# Engineering an antibody Fv against a bacterial DUF2256 protein

The surface that the antibody covered on its target, a bacterial DUF2256 domain-containing protein, included an arginine-bearing loop, a patch of leucine and methionine side chains, and a long, highly charged helix. All structures and binding effects described here were computed predictions, not experimental findings.

Target sequence: MDADASFWKRCSTCKKELPFAGMYWACNVSTCNRPRTALVFCSVSCWDAHVPMLRHRDAWAEERRSPTAAEWAREQREAERKERRRADRARRGSSS

Starting antibody: VH: QVQLVQSGSELKKPGASVRISCKASGYTYTFAFMNWVRQAPGQGLEWMGWINIVLGKTTYAQAFTGRFVFSLDTSVNTAYLQINSLEAGDTAVYYCAREEILFSELHDYWGQGTLVTVSS VL: QSALTQPPSASGSPGQSVTISCTGTSSDVRYYDFVSWYQQHPGSAPKLIIYEVSRRPSGVPDRFSGSKSGNTASLTVSGLQAEDEADYYCSSDYSSTTLVFGGGTKLTVL

Modelled complex:
């Protein structure tokens, strides 16, 4: 993961860069909010555009705040540490 | 109905490269993610990483951040997995698996798998 | 060794219920709201049977059900039938960018 990125993520509809520590829009539908694959939108218009594409029912836009660059970098380092510990356990397990 | 068709099995020597294709058909444009999953003979499933089909962004599991390359050719709706510098431990079935969100539900489609055998 | 622990095997007789567990580490419980279960018959690709802990894709019989408590997810197969004999894998997001599978459980119908 790029810890030096100048932006957090791209809008899932229009691909516009979303800043760190800024406002963004999410979909209330749980399937859209899985952390690994979460859909994020720069505007209510971009959120609204995805509704007919995914044929949502009973959906609404939720305003949220993106992480700071420091928070995001910390999360990426922790993910890497978890992956390294898992890989190390797998090696020890396969040798036993 | 979405279908994923993978290229045929491969027999390779150590040090060679292989490229596995995964052609998608029968889908509408939706937010989708193509995963690659490895299964060594007699072993469990191992997630290798994924590519966001709309954005083209790749993410690799740590164990797969070197010799493994995911790519897309959207003109023919095909995802690729390239494995370079093949080792005997790369012998496995490789699956592509497409995740889509539709009707507020998760839809998951798997290719039939591609056996890669690496032997000297 | 997987970050999600499943028993290596489970068994039951036709008509009975069998429960397969999937236990992760306790430090990151938010990802356990997105546990999935896959069924894999020999020679075939895995098939999704449960997602988001307890949701069933269209076409999956309602005798397959899922639940969780803390960092342990469970798949229950009720009314066990011969065709349920297969390998079962759980999966969970492992970080904001990665996913892991459990080690798998071979379910035998006696």
């Amino acid at each position: 993961m790029d810890a030096d990125a100048s932006f957090w993520k791209r809008c899932s509809t229009c691909k516009k860069e979303l800043p760190f520590a800024g406002m963004y829009w999410a979909c209330n539908v749980s399937t859209c909010n899985r952390p690994r694959t979460a859909l994020v939108f720069c505007s209510v218009s971009c959120w609204d555009a995805h509704v007919p594409m995914l044929r949502h029912r009973d959906a609404w836009a939720e305003e949220r705040r993106s992480p700071t660059a420091a928070e995001w970098a910390r999360e990426q380092r922790e993910a890497e540490r978890k992956e390294r510990r898992r890989a190390d356990r797998a090696r020890r397990g396969s040798s036993s | 109905q979405v279908q994923l068709v993978q290229s045929g099995s491969e027999l390779k020597k150590p040090g060679a490269s292989v490229r596995i294709s995964c052609k998608a058909s029968g889908y509408t444009y939706t937010f989708a993610f193509m995963n690659w999953v490895r299964q060594a003979p007699g072993q469990g499933l191992e997630w290798m990483g994924w590519i966001n089909i709309v954005l083209g962004k790749t993410t690799y599991a740590q164990a797969f951040t070197g010799r493994f390359v995911f790519s897309l050719d959207t003109s023919v709706n095909t995802a690729y997995l390239q494995i370079n510098s093949l080792e005997a431990g790369d012998t496995a079935v490789y699956y592509c698996a497409r995740e889509e969100i539709l009707f507020s539900e998760l839809h998951d489609y798997w290719g039939q798998g591609t056996l890669v055998t690496v032997s000297s | 060794q997987s970050a999600l622990t499943q028993p290596p095997s489970a068994s039951g007789s036709p008509g009975q219920s069998v429960t397969i567990s999937c236990t992760g580490t306790s430090s990151d419980v938010r990802y356990y709201d997105f546990v999935s279960w896959y069924q894999q018959h020999p020679g075939s690709a895995p098939k999704l049977i449960i997602y988001e802990v307890s949701r069933r894709p269209s076409g999956v019989p309602d005798r397959f059900s899922g639940s969780k408590s803390g960092n342990t997810a469970s798949l229950t197969v009720s009314g066990l039938q011969a065709e349920d004999e297969a390998d079962y894998y759980c999966s969970s997001d492992y970080s904001s960018t990665t996913l892991v599978f459990g080690g798998g459980t071979k379910l035998t119908v006696l």

Numbering runs sequentially along each chain rather than following an antibody scheme. Binder residues are labelled heavy or light, and unlabelled residues belong to the target. Each candidate was made from the best design so far, called the reference, and compared with it.

## Candidate 1

Predicted affinity after heavy L102I and light D28S/Y94W/S96R stood level with that of the reference, which was kept. Light R96 exchanged a hydrogen bond to Q76 for packing on W72 and a salt bridge with E75. However, heavy I102 lost contact with L54, and light W94 lost a hydrogen bond to the K82 backbone. Gains and losses may have cancelled.

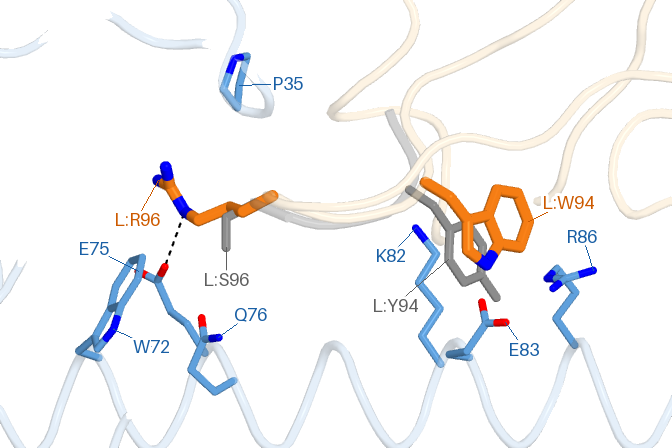
Light Y94W/S96R near target W72, E75 and K82, with old side chains gray, new ones orange and target residues blue. The close-ups each come from a single predicted structure, whose polar contacts are dashed; only those that persist from model to model count as bonds in the text.

## Candidate 2

For heavy F103N with light S96T, the computed verdict was neutral, and neither change was retained. Heavy N103 still lay against R55 and kept the backbone-to-backbone hydrogen bond with L54, an interaction that needs no aromatic ring. Light T96 gave up the hydrogen bond to Q76.

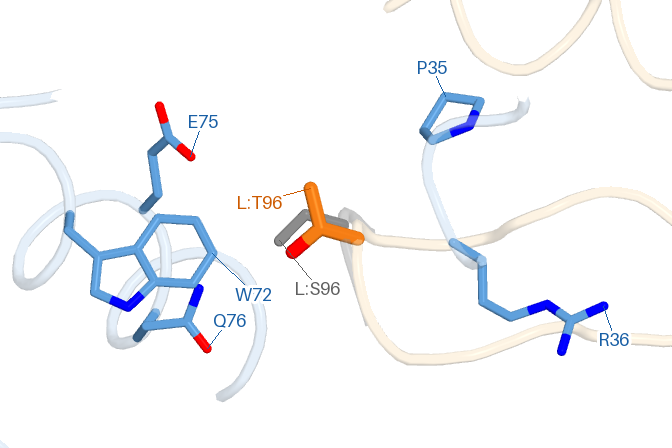
Light S96T near target P35, R36 and Q76.

## Candidate 3

In silico, heavy T30S/E99Q/S104K/L106F sharply lowered affinity and was discarded. No reliable binding pose emerged. In the reference, heavy E99 formed salt bridges with R34 and R36, which neutral glutamine could not replace. Lysine at heavy 104 also added positive charge near a basic surface. Either could have contributed, but no change was isolated.

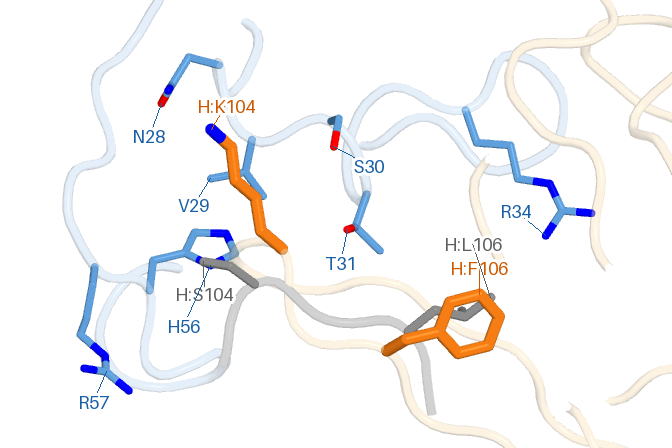
Heavy S104K/L106F laid onto the earlier design's pose, near target V29, T31 and R34.

## Candidate 4

Taken together, light D93L/Y94R appeared to disfavor binding strongly in the model, so the reference stood. The candidate could not be placed with confidence. Light D93 had paired with R34 and R36, while light Y94 had rested against K82 and R86. Removing an acid and adding a base among these positive residues probably spoiled the charge match.

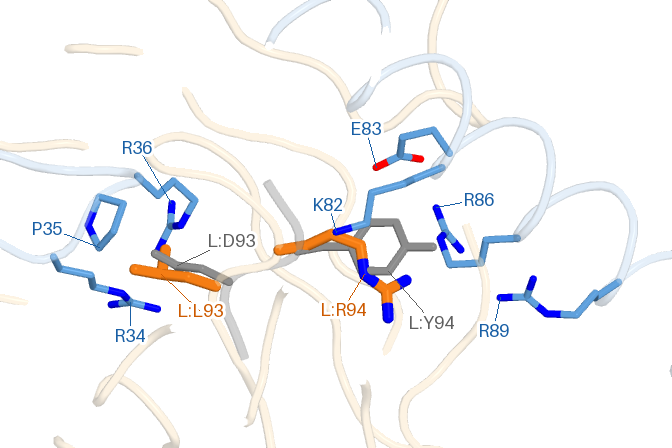
Light D93L/Y94R superimposed on the earlier design's pose, near target R34, R36, K82 and R86.

## Candidate 5

Modelled affinity after heavy L55F/L106Y roughly matched that of the reference, and the pair was set aside. The larger heavy F55 reached R10 as well as K15, whereas heavy Y106 only grazed T31, against which leucine had packed. The extra aromatic bulk redistributed contacts without an evident benefit.

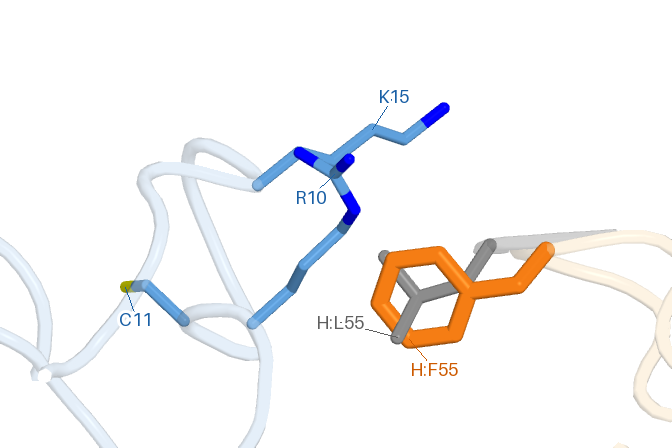
Heavy L55F near target R10, C11 and K15.

## Candidate 6

The predicted verdict on light R30Y/V100Y was neutral, leaving the reference in place. Light Y30 lost the salt bridge with E75 and found no lasting substitute, while light Y100 lay against R86 as valine had. That salt bridge therefore seemed dispensable.

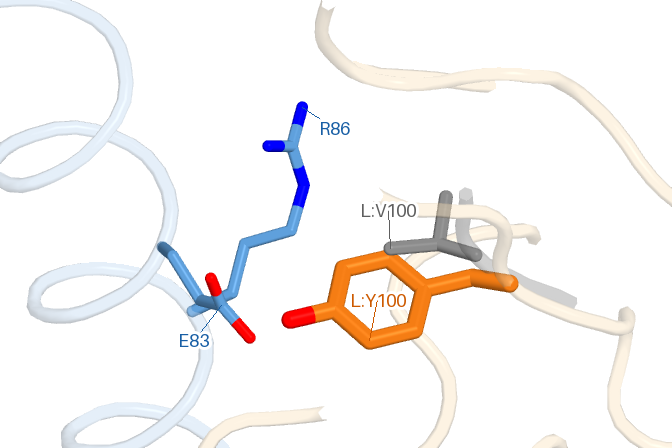
Light V100Y near target E83 and R86.

## Candidate 7

By calculation, heavy Y29D/F31Y/L55Y/E105D left affinity about the same and was not adopted. Heavy Y31 kept the ring's contacts with S12, L39, H50 and L54, reached M53, and hydrogen-bonded to T13. Meanwhile, heavy Y55 left K15, and heavy E99 lost its salt bridge with R36, perhaps offsetting those additions.

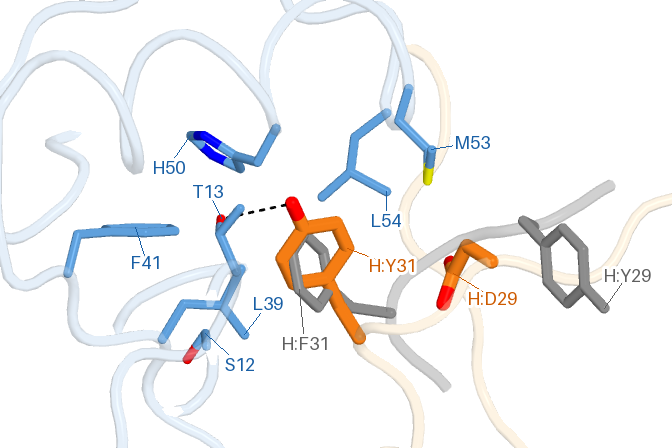
Heavy Y29D/F31Y near target T13, L39, H50, M53 and L54.

## Candidate 8

As a pair, light E52L/T98Q appeared binding-neutral in the model and went no further. Light E52 had hydrogen-bonded to S30 and T31. Leucine could not do so but packed against both, possibly compensating. Light 98 remained at the fringe of the interface.

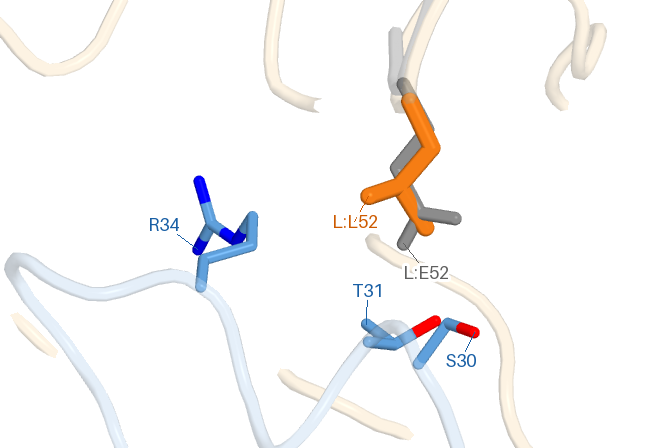
Light E52L near target S30, T31 and R34.

## Candidate 9

Predicted affinity after heavy F33V and light D33N/F34Y/S96T stood above that of the reference, and all four changes were carried forward. Light Y34 preserved the ring's packing on R34 and P35 and added a hydrogen bond to the S30 backbone, a natural role for its hydroxyl. Heavy V33 still touched T37, light 33 made no persistent contact in either form, and light T96 lost the bond to Q76. The tyrosine offered a plausible explanation, although it was not tested alone.

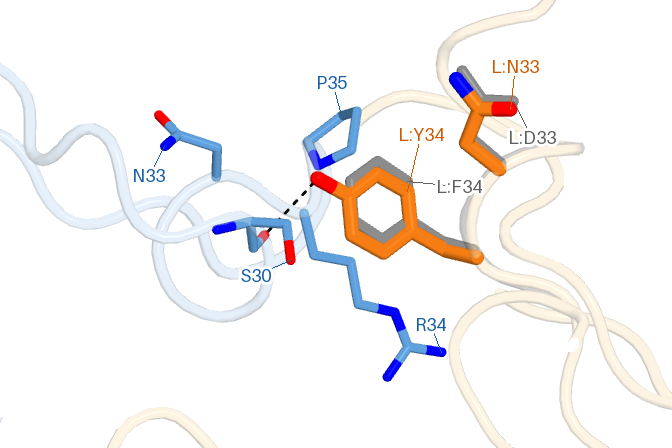
Light D33N/F34Y near target S30, N33, R34 and P35.

## Candidate 10

For heavy S104D/D108V, the computed verdict was stabilizing for binding, and this candidate became the reference. Heavy D104 kept serine's packing on V29 and hydrogen bond to H56, but hydrogen bonds to T31 disappeared here and at light E52 and light R55. Heavy 108 had no stable target contact before or after. The contacts did not explain the improvement.

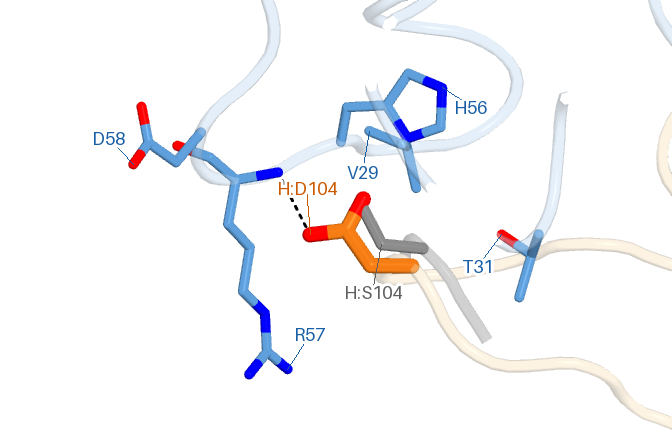
Heavy S104D near target V29, T31, H56 and R57.

## Candidate 11

In silico, heavy Y29F/F103D did not appreciably alter affinity, so the reference remained. Heavy F29 settled against M53, which tyrosine had only brushed. Heavy D103 added a salt bridge with R55 while keeping the backbone bond to L54. Charged groups must shed water to pair, which may explain why the new bridge brought no clear gain.

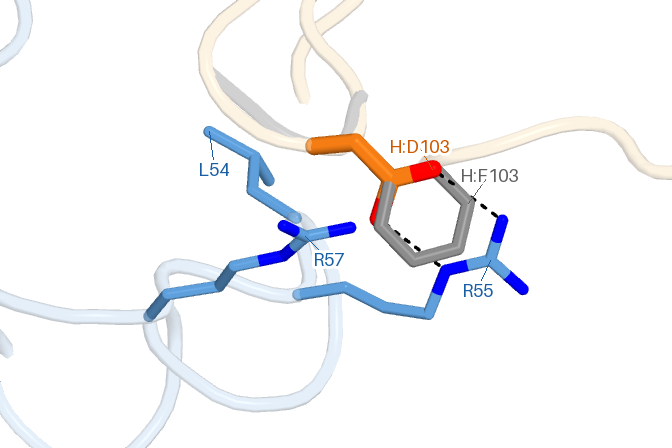
Heavy F103D near target L54, R55 and R57.

## Candidate 12

Considered together, light Y34Q/R55S appeared neutral for predicted binding and was not kept. Both positions lost hydrogen bonds to S30, although light Q34 still packed on R34 and P35. Elsewhere, light D28 gained a salt bridge with K82. The tyrosine's hydrogen bond thus seemed nonessential in this setting.

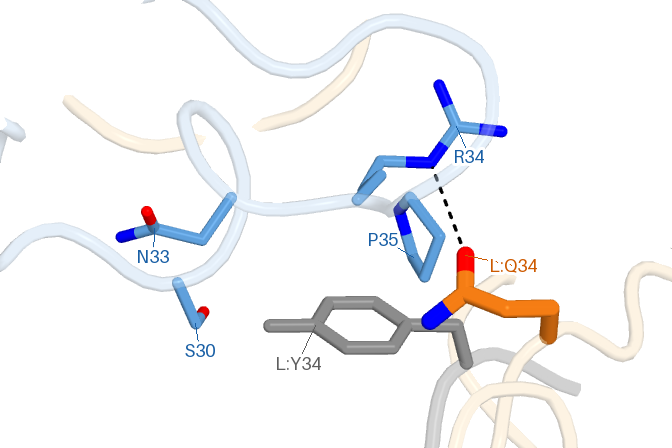
Light Y34Q near target S30, R34 and P35.

## Candidate 13

Computed affinity after heavy F31Y/D104S was on a par with that of the reference, which stayed. Heavy Y31 again added a hydrogen bond to T13, and with serine back at heavy 104, the bonds to T31 returned while packing on V29 was lost. Either the changes offset each other, or the aspartate had contributed little to the earlier gain.

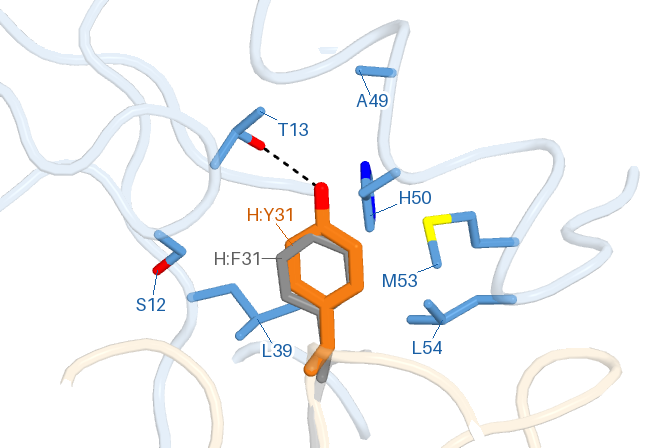
Heavy F31Y near target S12, T13, L39 and H50.

## Candidate 14

The predicted verdict on heavy K57R/L102F with light Y51H/D93L was strongly destabilizing for binding, and the set was rejected. No dependable complex was obtained. Heavy K57 and light Y51 had made little or no contact, whereas heavy L102 had packed on L54 and R55. As in candidate 4, losing the light D93 salt bridges was a likely cause.

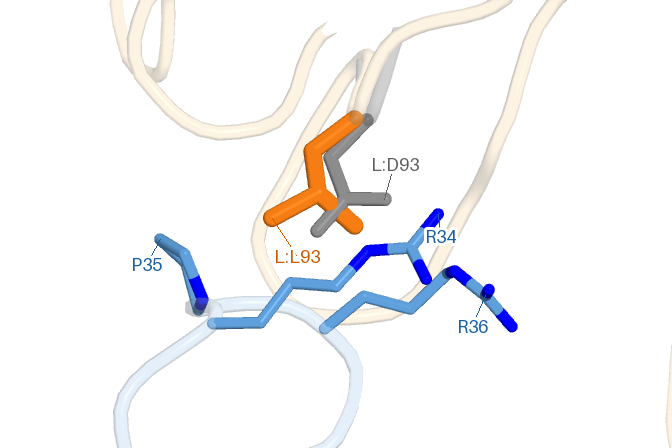
Light D93L laid onto the earlier design's pose, near target R34, P35 and R36.

## Candidate 15

In the model, heavy L102F with light D93W greatly lowered affinity and was dropped. The pose was again uncertain. Tryptophan offered bulk but no negative charge to R34 and R36. Every candidate lacking light D93 had fared badly, implicating that acid, although harm from heavy L102F could not be excluded.

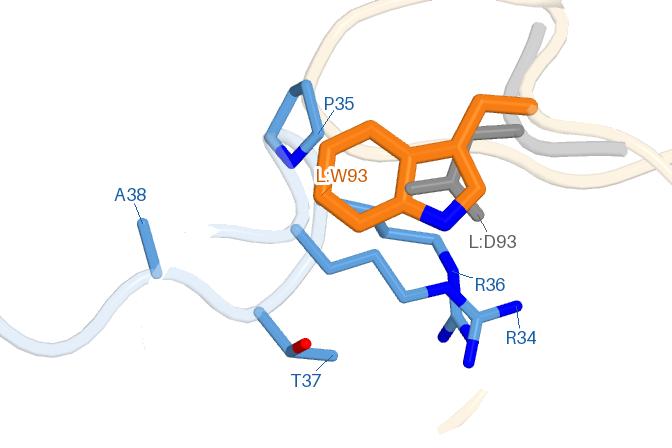
Light D93W superimposed on the earlier design's pose, near target R34, R36 and T37.

## Candidate 16

Taken jointly, heavy I101P/D104N appeared binding-neutral by calculation, and the reference was unchanged. Heavy P101 kept T31 and L54 but lost C32. Heavy N104 preserved the contacts with V29 and H56 and added a hydrogen bond to the R57 backbone, again suggesting that this position did not require a charge.

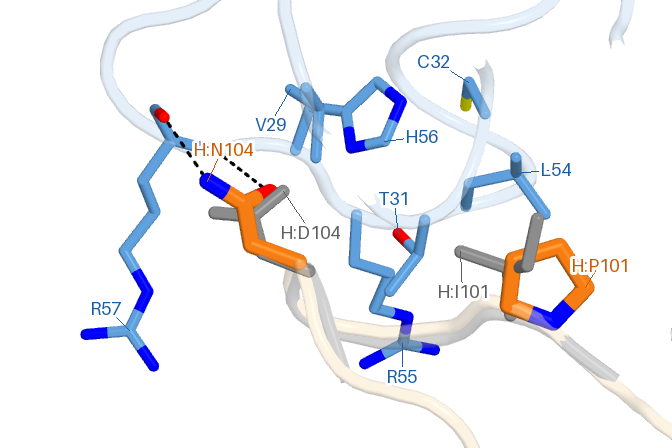
Heavy I101P/D104N near target V29, T31, L54, H56 and R57.

## Candidate 17

Predicted affinity after heavy L55M and light Y34F/Y51W/Y94K fell far below that of the reference, which was retained. Light K94 lost tyrosine's hydrogen bonds with K82 and R89 and placed a positive charge beside R86. Light F34 lost the bond to S30, while heavy M55 and light W51 gained packing. Because candidate 12 had tolerated losing the S30 bond, the lysine was the likelier culprit, though unproven.

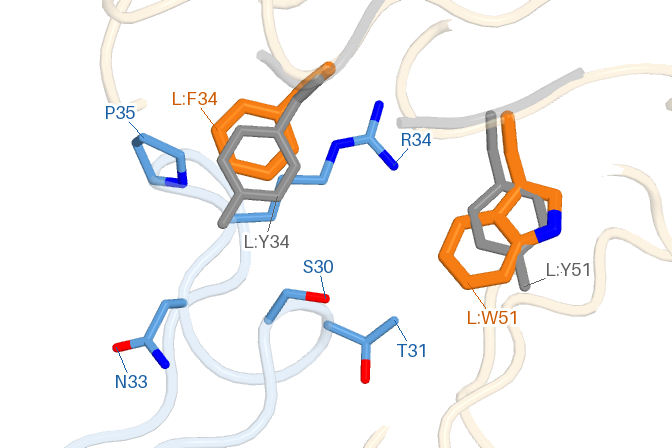
Light Y34F/Y51W near target S30, T31, R34 and P35.

## Candidate 18

For heavy Y29S/V54A, the computed verdict was stabilizing for binding, and both changes were kept. Heavy S29 only skimmed L54, as tyrosine had skimmed M53, and heavy A54 lost a backbone hydrogen bond to K15. Nearby, heavy Y27 gained a hydrogen bond to the M53 backbone. The smaller side chains may have let the loops settle differently, making the benefit indirect.

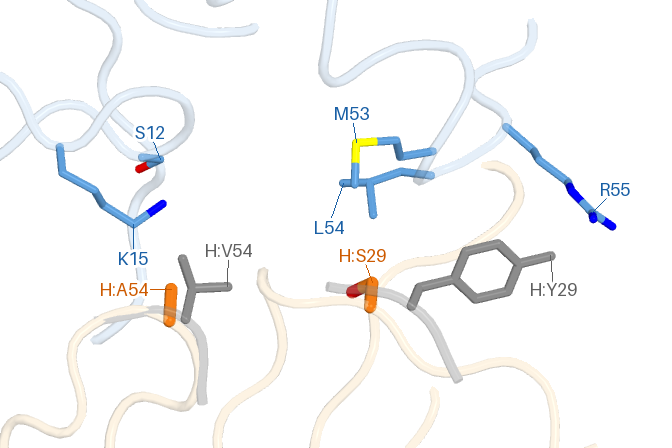
Heavy Y29S/V54A near target K15, M53 and L54.

## The final design

Candidate 18 was the best overall, with predicted binding far better than that of the starting antibody. It carried heavy Y29S/F33V/V54A/S104D/D108V and light D33N/F34Y/S96T.

Final sequence: VH: QVQLVQSGSELKKPGASVRISCKASGYTSTFAVMNWVRQAPGQGLEWMGWINIALGKTTYAQAFTGRFVFSLDTSVNTAYLQINSLEAGDTAVYYCAREEILFDELHVYWGQGTLVTVSS VL: QSALTQPPSASGSPGQSVTISCTGTSSDVRYYNYVSWYQQHPGSAPKLIIYEVSRRPSGVPDRFSGSKSGNTASLTVSGLQAEDEADYYCSSDYSTTTLVFGGGTKLTVL

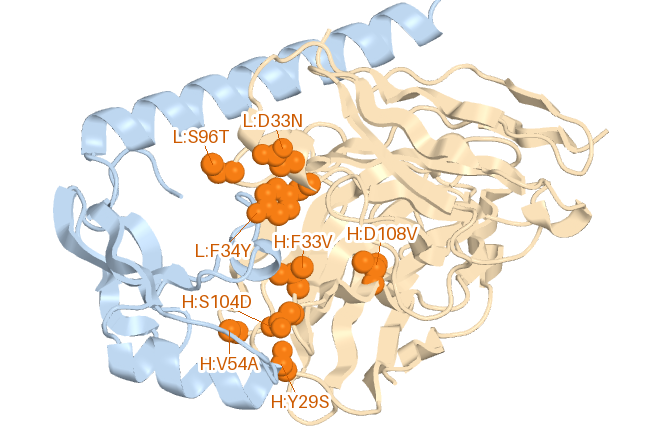
The whole final complex, with the target pale blue, the binder pale orange and side chains that differ from the start shown as orange spheres.

## What this target wants from a binder

The predictions favored acidic side chains facing R34 and R36, supplied by light D93 and heavy E99. The evidence was stronger for light D93, although neither was changed alone.

Around these salt bridges, the favored designs placed phenylalanine at heavy 31 against L39, H50, M53 and L54, with tyrosine also tolerated. Nonaromatic hydrophobic residues at heavy 101 and 102 covered T31, L54 and R55. Heavy 103 bonded through its backbone and accepted varied side chains, while heavy 104 suited small polar residues able to bond with H56. Tyrosine at light 34 combined packing with a bond to S30, though glutamine was tolerated, and light 94 suited an aromatic residue beside K82. Small residues at heavy 29 and 54 were favored as a pair.

The predictions argued against combinations that removed the central acids, put positive charge at light 94 or heavy 104, or introduced phenylalanine at heavy 102. Extra salt bridges to E75 or R55 brought no clear predicted gain, so preserving the charge match at R34 and R36 took priority over adding contacts elsewhere.